Mutating a nanobody against ribosomal protein L17

The target is 50S ribosomal protein L17 from Microascaceae: MAGGLVKYRHLSRKSSARKALLRSQVTALVMHEHIQTTYAKAKESQRLAEKLITLAKRNTVTSRKQVQGMLYTPHALLPRVFGELANRYKDRAGGYTRVTRTEPANIYDQAEYAILEFVDGPRDSRFMMTAMAVARDRARGVESTDITKKNVEKVTRLRGTEEFEKMVNRLKRRWGSALAENWEADPPHIAAKK

The starting nanobody, numbered sequentially like the target: QVQLQESGGGLVQPGGSLRLSCAASGSTDDIIQMGWYRQDPGKGRELVALIRPFIPINYAGSVKGRFTISRDNAKNTVYLEMSSLKPEDTAVYYCNAVELLFAPFRESFWGQGTQVTVSS

Computed backbone of the complex, before any changes:
Amino acid sequence: MAGGLVKYRHLSRKSSARKALLRSQVTALVMHEHIQTTYAKAKESQRLAEKLITLAKRNTVTSRKQVQGMLYTPHALLPRVFGELANRYKDRAGGYTRVTRTEPANIYDQAEYAILEFVDGPRDSRFMMTAMAVARDRARGVESTDITKKNVEKVTRLRGTEEFEKMVNRLKRRWGSALAENWEADPPHIAAKK
Amino acid sequence: QVQLQESGGGLVQPGGSLRLSCAASGSTDDIIQMGWYRQDPGKGRELVALIRPFIPINYAGSVKGRFTISRDNAKNTVYLEMSSLKPEDTAVYYCNAVELLFAPFRESFWGQGTQVTVSS
Repeated sequence: MAGGLVKYRHLSRKSSARKALLRSQVTALVMHEHIQTTYAKAKESQRLAEKLITLAKRNTVTSRKQVQGMLYTPHALLPRVFGELANRYKDRAGGYTRVTRTEPANIYDQAEYAILEFVDGPRDSRFMMTAMAVARDRARGVESTDITKKNVEKVTRLRGTEEFEKMVNRLKRRWGSALAENWEADPPHIAAKK
Repeated sequence: QVQLQESGGGLVQPGGSLRLSCAASGSTDDIIQMGWYRQDPGKGRELVALIRPFIPINYAGSVKGRFTISRDNAKNTVYLEMSSLKPEDTAVYYCNAVELLFAPFRESFWGQGTQVTVSS
């Protein structure tokens, strides 16, 4: 018999509180597309979020019951899980989430924190970085680089250009205000490598 | 943009209590943490309390056990309950919110501040 060989912690009062925390994190992730937590907790919630999307893609009576048990507000969130999220990843075999490490919030807290997010969502890092670069270019009246143009093609391939342009215009309004206030300053650094 | 409105400051005698409030409005869906800072004239801003949904609450050592931060998610409002107030707690108190732009990039927003004065 090939058993499940990954052993998880034995249940205790800490285990029950831990399960409640993880369920609340998955609930928030479905609601907001991203959460901040410790790196360790982000990785644990990532596994559950990946399972949730796999179950959503199966879309059976059994899988719906399992997803309901993973969420605190299932009535409100099931349409999103089995609709938009399942459809978003219908052609992807796995890797529906990303964990990105962040720097500590202040000098009094040295813990490792991370952002857990669904990929290819409204605030996907690659989509947002590209939109930000284009917004900056347009606010400055310069033509985007060939690299930026290539990135635009990549991030709009599946989502289309309409959603991208809406985000660029939103960011341009934000950057335009900052440029008006700081006549010599560049916008905040965009993390994309040149 | 996120707008923060503080209230609840004022004059209080030593040993007294105050409750500060900070209501967040505007585009609040991507706020990932909120907190209170305080500042004496001529000094830098000091962390007082920090609240993040899935991370233990962080207090400055000087206020631990006397101050309590809490959040009402329905109202997007953060509170600072201050008790056993001391003259050294006198400062301008600032609300801070941090918005996730896209991982790992974040942006801070600050309220205008509310004065707390502890004196006889």

All structures and binding effects described here are computed, not measured.

What do L50→W and N58→L do in the nanobody's CDR2?

Prediction: The mutant comes out ahead of the starting design and becomes the baseline. The old side chains only graze a target loop, whereas W50 rests on its N106 and L58 on its Y108 and D109. Fuller coverage probably outweighs the hydrogen bond lost by nanobody R106.

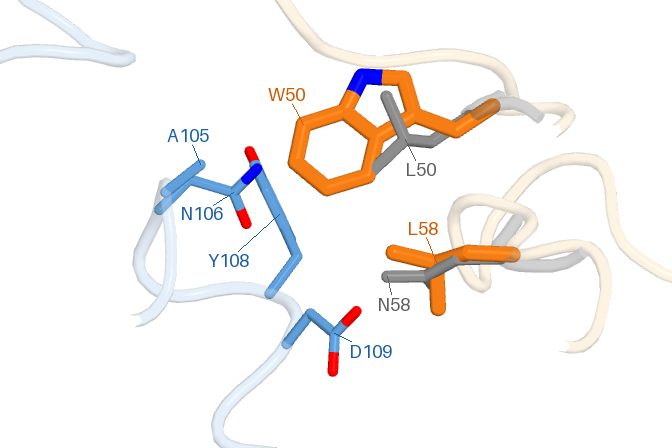
L50→W and N58→L, old side chains gray and new ones orange, with target A105, N106, Y108 and D109 in blue. Throughout, dashed lines are the polar contacts of just the one model drawn; the text follows the consensus of the predictions, so the two can differ.

How does a mutant with F54→L, L58→M and F102→Y fare?

Prediction: It is a poorer predicted binder. Nanobody F54 spans target L21, S24, Q25, A28 and I35, but the smaller leucine keeps only Q25 and I35. M58 loses target Y108, while Y102 retains its neighbors, so reduced CDR2 packing is the likelier cause.

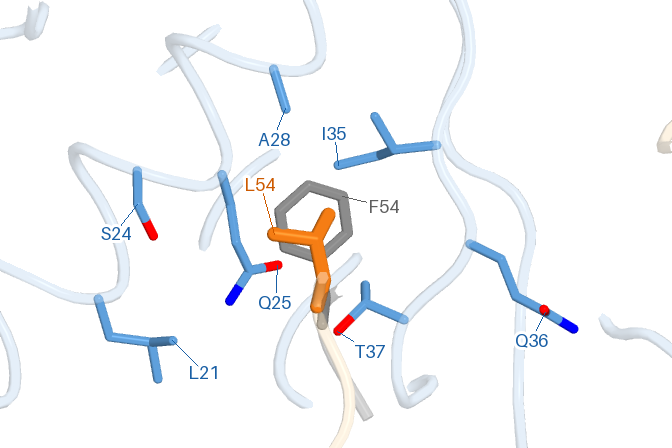
F54→L among target L21, S24, Q25, A28 and I35.

What about N96→Y and P104→V in CDR3?

Prediction: The calculation strongly disfavors them. Y96 merely brushes target H189. V104 settles against target T102, but nanobody A103 leaves target T100 and I115, suggesting that the rigid proline helps shape the loop.

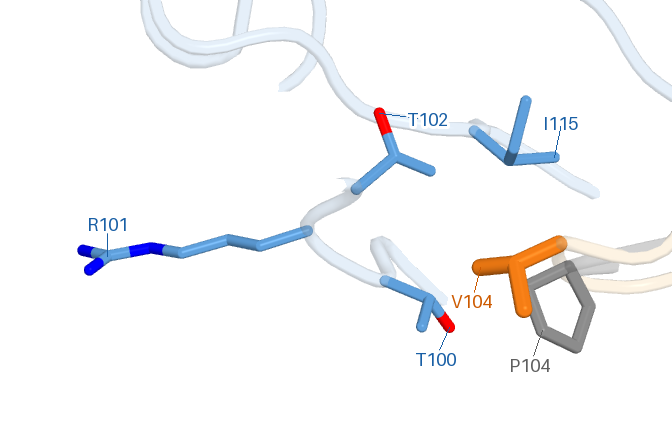
P104→V near target T100, T102 and I115.

What follows from F102→R and F105→T?

Prediction: The mutant falls far behind, with no reliable bound structure. Baseline F102 lies against target S125, M128, M129 and M132, and F105 against target W183. These largely nonpolar surfaces probably suit rings better than charged or small polar groups.

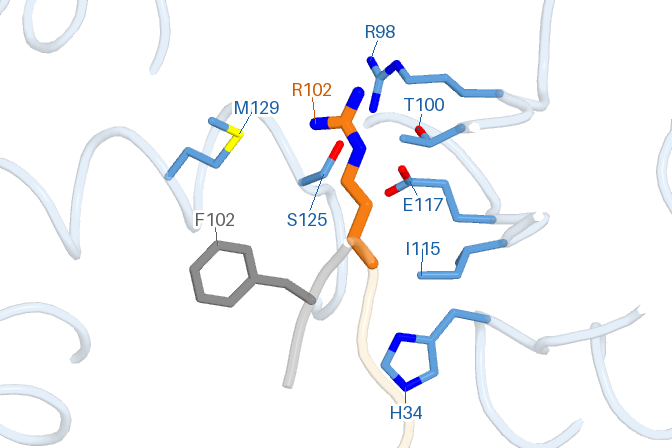
F102→R, overlaid on the baseline pose, near target E117, S125 and M129.

How do F54→I and L100→Y affect binding?

Prediction: Binding is predicted to be far weaker, and the nanobody's placement is uncertain. Isoleucine may underfill the site of F54, while tyrosine may crowd target H34 and I115, where L100 sits.

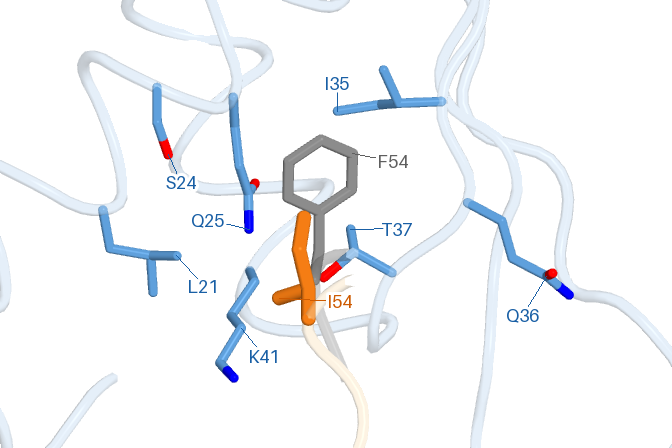
F54→I beside target L21, Q25 and I35.

What if I32→H, F54→S and F102→Y come together?

Prediction: They are heavily disfavored, leaving no dependable contacts to read. Histidine replaces an isoleucine lying on target Q36, and serine removes the broadly packed F54 ring. F102→Y also appears in an earlier, milder setback, so it is unlikely to be the whole explanation.

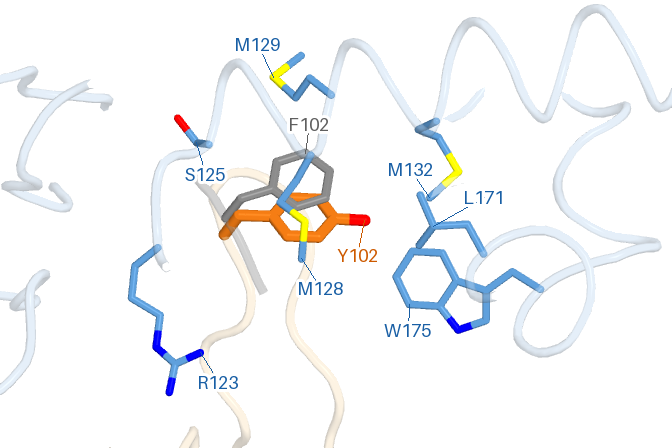
F102→Y among target S125, M128, M129 and M132.

Where do N96→S, L101→I and E107→R leave the design?

Prediction: It comes out behind the baseline. Nanobody E107 forms a salt bridge with target R174 and a hydrogen bond with W175; arginine instead brings a like charge near R174, a plausible penalty. Position 101 moves from target W175 to W183, and position 96 still makes no lasting contact.

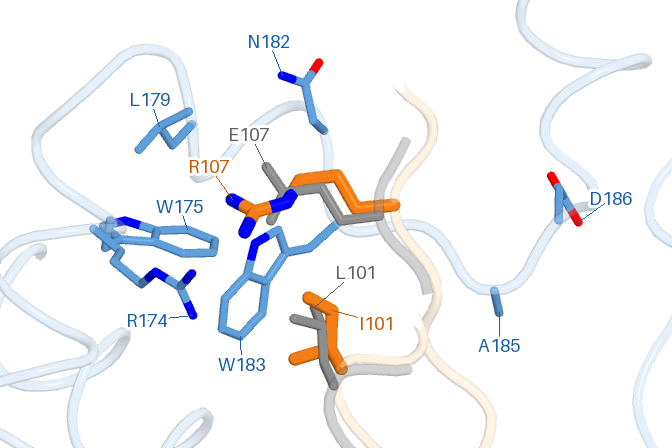
E107→R and L101→I near target R174, W175 and W183.

What is the effect of I55→L with S108→G?

Prediction: The pair is predicted to destabilize the complex greatly, and no clear binding mode emerges. Baseline I55 meets target T37 and Y113, while S108 skims target D186. Altered packing or a looser backbone could contribute, but the contacts do not settle it.

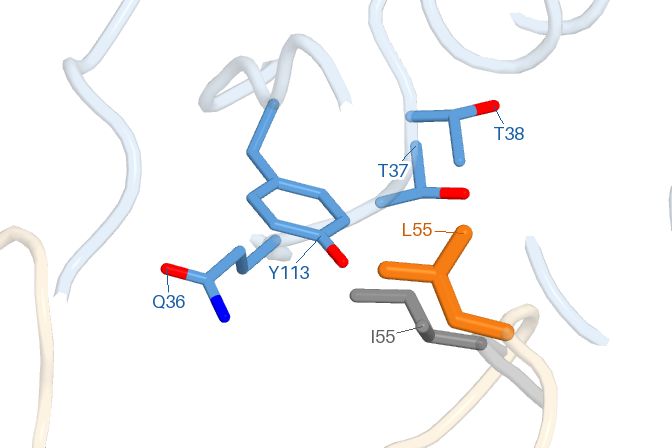
I55→L, overlaid on the baseline pose, beside target T37 and Y113.

How does CDR3 respond to N96→R, L100→S and L101→E?

Prediction: This is a far poorer predicted binder that cannot be placed reliably. The leucines cover target H34, I115 and W175, and polar replacements probably forfeit that packing. Nanobody N96 has no stable contact to lose.

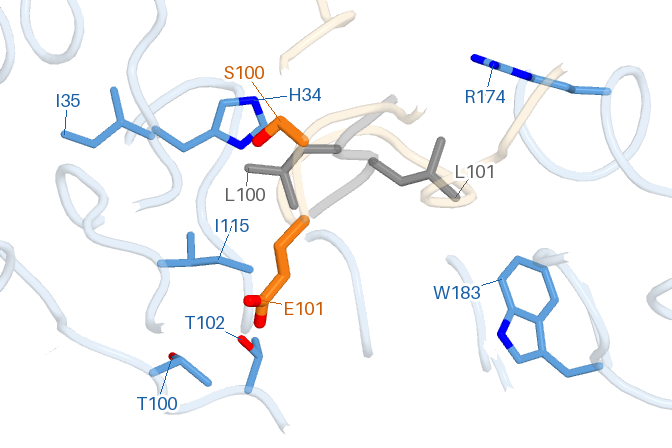
L100→S and L101→E, overlaid on the baseline pose, near target H34, I115 and R174.

What do D29→S, L101→I and S108→R bring?

Prediction: The calculation favors them, and all three join the baseline. I101 stays on target W175 and adds a backbone hydrogen bond to target R123, perhaps because its branching steadies the loop. S29 and R108 make only glancing contacts. Still, L101→I is also in the disfavored E107→R mutant and cannot take sole credit.

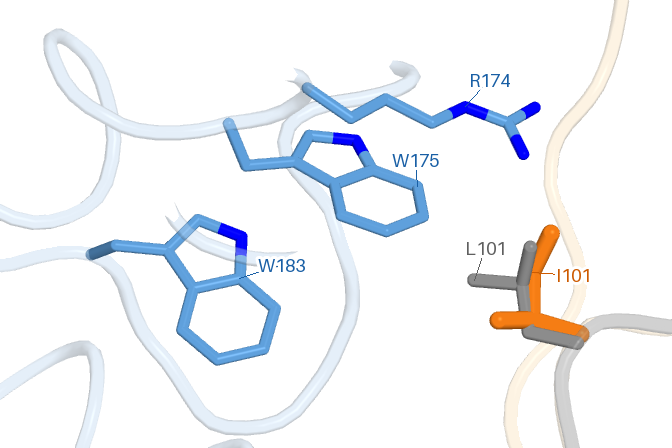
L101→I beside target R174, W175 and W183.

How do S29→Y, I32→V and R52→K compare with this baseline?

Prediction: They come out far behind. K52 keeps the salt bridge to target D109 but lacks arginine's hydrogen bond to Y113, and the shorter V32 scarcely reaches target Q36. Nanobody E99 also loses its bridge to target R174. The new contact of Y29 with target R123 apparently cannot compensate.

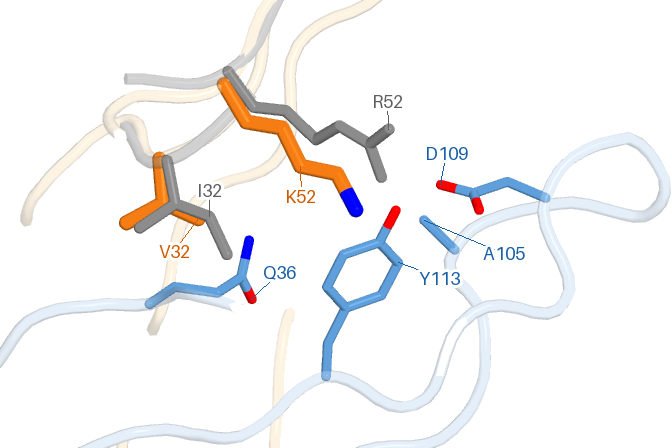
R52→K and I32→V with target Q36, D109 and Y113.

What happens with D30→R, L58→I and L100→P?

Prediction: The mutant is predicted to bind much more weakly, without a trustworthy pose. R30 may repel target R123, the salt bridge partner of D30, and proline may distort CDR3 beside target H34 and I115. Any effect of I58 near target D109 is unresolved.

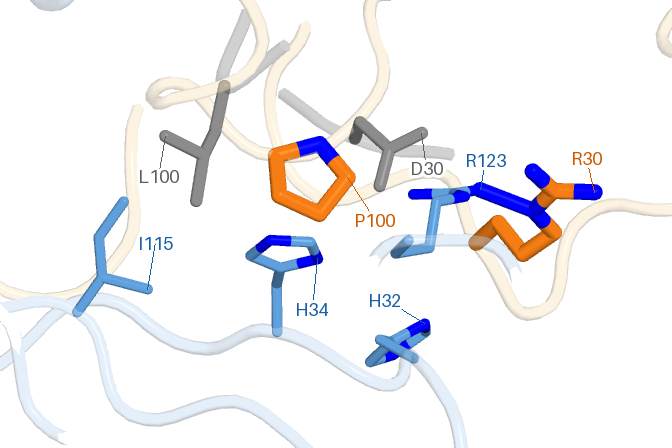
L100→P and D30→R near target H34, I115 and R123.

What comes of I55→L, I57→P and I101→L?

Prediction: The result is a poorer predicted binder. L101 still lies on target W175 but gives up the backbone hydrogen bond to target R123. L55 keeps target Y113 while trading T37 for T38, and position 57 stays out of regular contact. Nanobody W50 and F54 also lose target N106 and A28, respectively, so several small losses may add up.

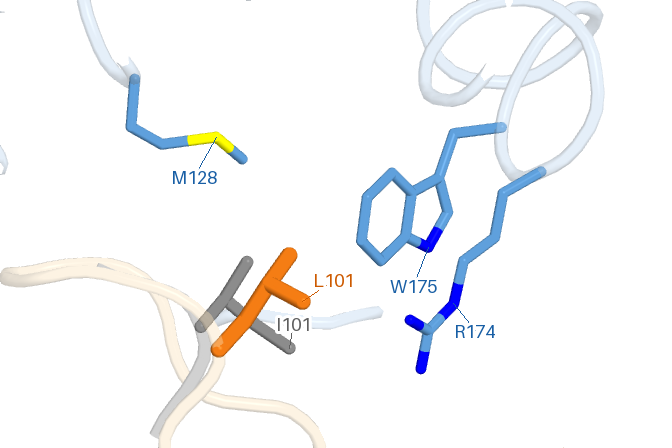
I101→L near target M128, R174 and W175.

And F54→N, E99→L and L100→F?

Prediction: The calculation disfavors them sharply and finds no convincing arrangement. Losing the F54 ring, removing the charge paired with target R174, and adding bulk against target H34 and I115 are all possible causes.

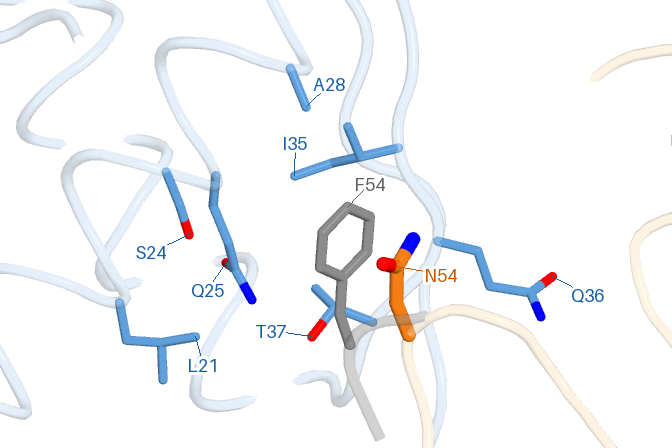
F54→N among target L21, S24, Q25, A28 and I35.

Where does a mutant with S29→Q and F102→L stand?

Prediction: It lands far behind the baseline, its position on the target in doubt. Because S29 hardly meets target H32, the likelier cause is at position 102. Leucine is nonpolar but may be too small to cover target M128, M129 and M132 as the ring does.

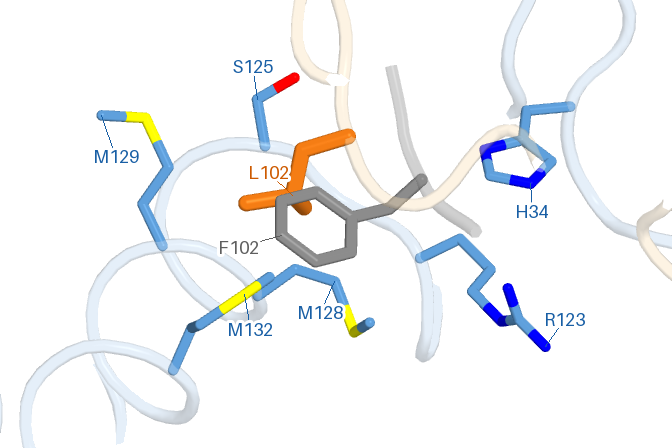
F102→L near target S125, M128, M129 and M132.

What changes with I32→L, I55→D and I57→P?

Prediction: This mutant is predicted to bind more tightly and becomes the baseline. Where I55 only leans on target T37 and Y113, D55 hydrogen bonds to both and forms a salt bridge with target K41, so an acid seems to suit this polar site. L32 leaves target Q36, and P57 has no lasting partner. Nanobody D30 exchanges its bonds to target H34 and R123 for one to H32, which nanobody I31 now touches too, while W50 loses target N106. The D55 bonds are the most plausible gain, though that mutation is never tested alone.

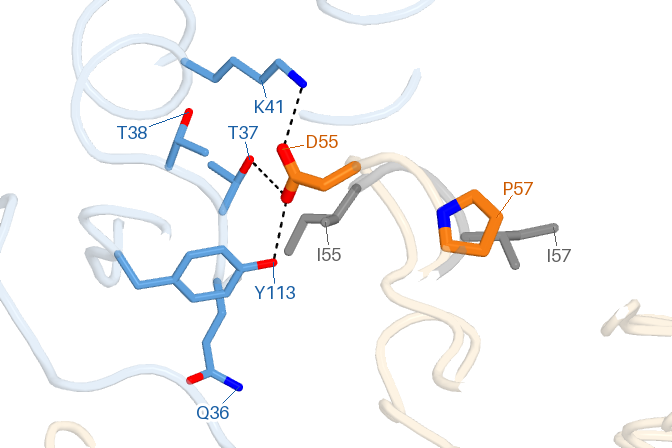
I55→D and I57→P with target T37, K41 and Y113.

How do P104→I, F105→I and F109→W turn out?

Prediction: They are predicted to destabilize the complex severely, and the nanobody shifts on the target. Baseline F105 reaches target M132, W175, D186, P187 and P188, but I105 keeps only M132. Positions 104 and 109 merely skim the surface before and after. New CDR1 contacts with target Q36 and R174 apparently do not make up for the lost ring and proline.

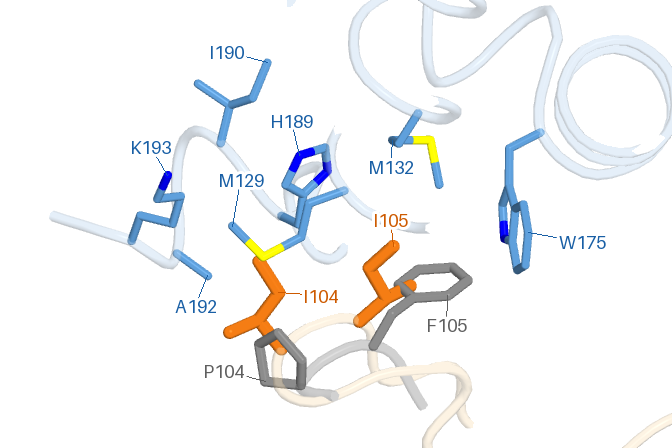
F105→I and P104→I near target M129, M132, W175 and H189.

Which design comes out best overall?

It is the baseline carrying D29→S, I32→L, L50→W, I55→D, I57→P, N58→L, L101→I and S108→R. It is a far better predicted binder than the starting nanobody, and its interface is modelled with confidence.

Its sequence: QVQLQESGGGLVQPGGSLRLSCAASGSTSDILQMGWYRQDPGKGRELVAWIRPFDPPLYAGSVKGRFTISRDNAKNTVYLEMSSLKPEDTAVYYCNAVELIFAPFRERFWGQGTQVTVSS

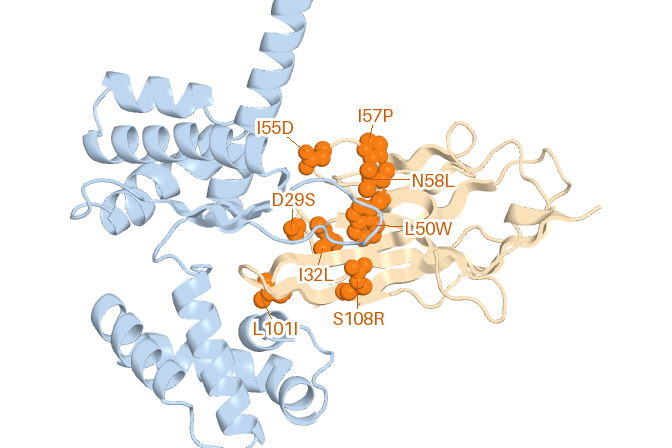
The final complex, with the target pale blue, the nanobody pale orange and the side chains that differ from the start as orange spheres.

What does this target want from a binder?

The predictions favor aromatic rings at three nanobody positions: F54 against the target helix from L21 to A28 and the neighboring I35, F102 on target M128, M129 and M132, and F105 by target W175 and P187. They also favor medium-sized nonpolar side chains, with L100 on target H34 and I115 and I101 on target W175, while W50 and L58 cover the target loop from A105 to D109.

Around this packing, they favor complementary charges: nanobody D55 facing target K41, R52 facing target D109, and E99 and E107 facing target R174. They disfavor mutants that shrink the three rings, replace L100 with an aromatic, serine or proline, remove the nanobody's P104, or put a positive charge beside target R174. Since every mutant combines several mutations, these preferences at single positions remain inferences.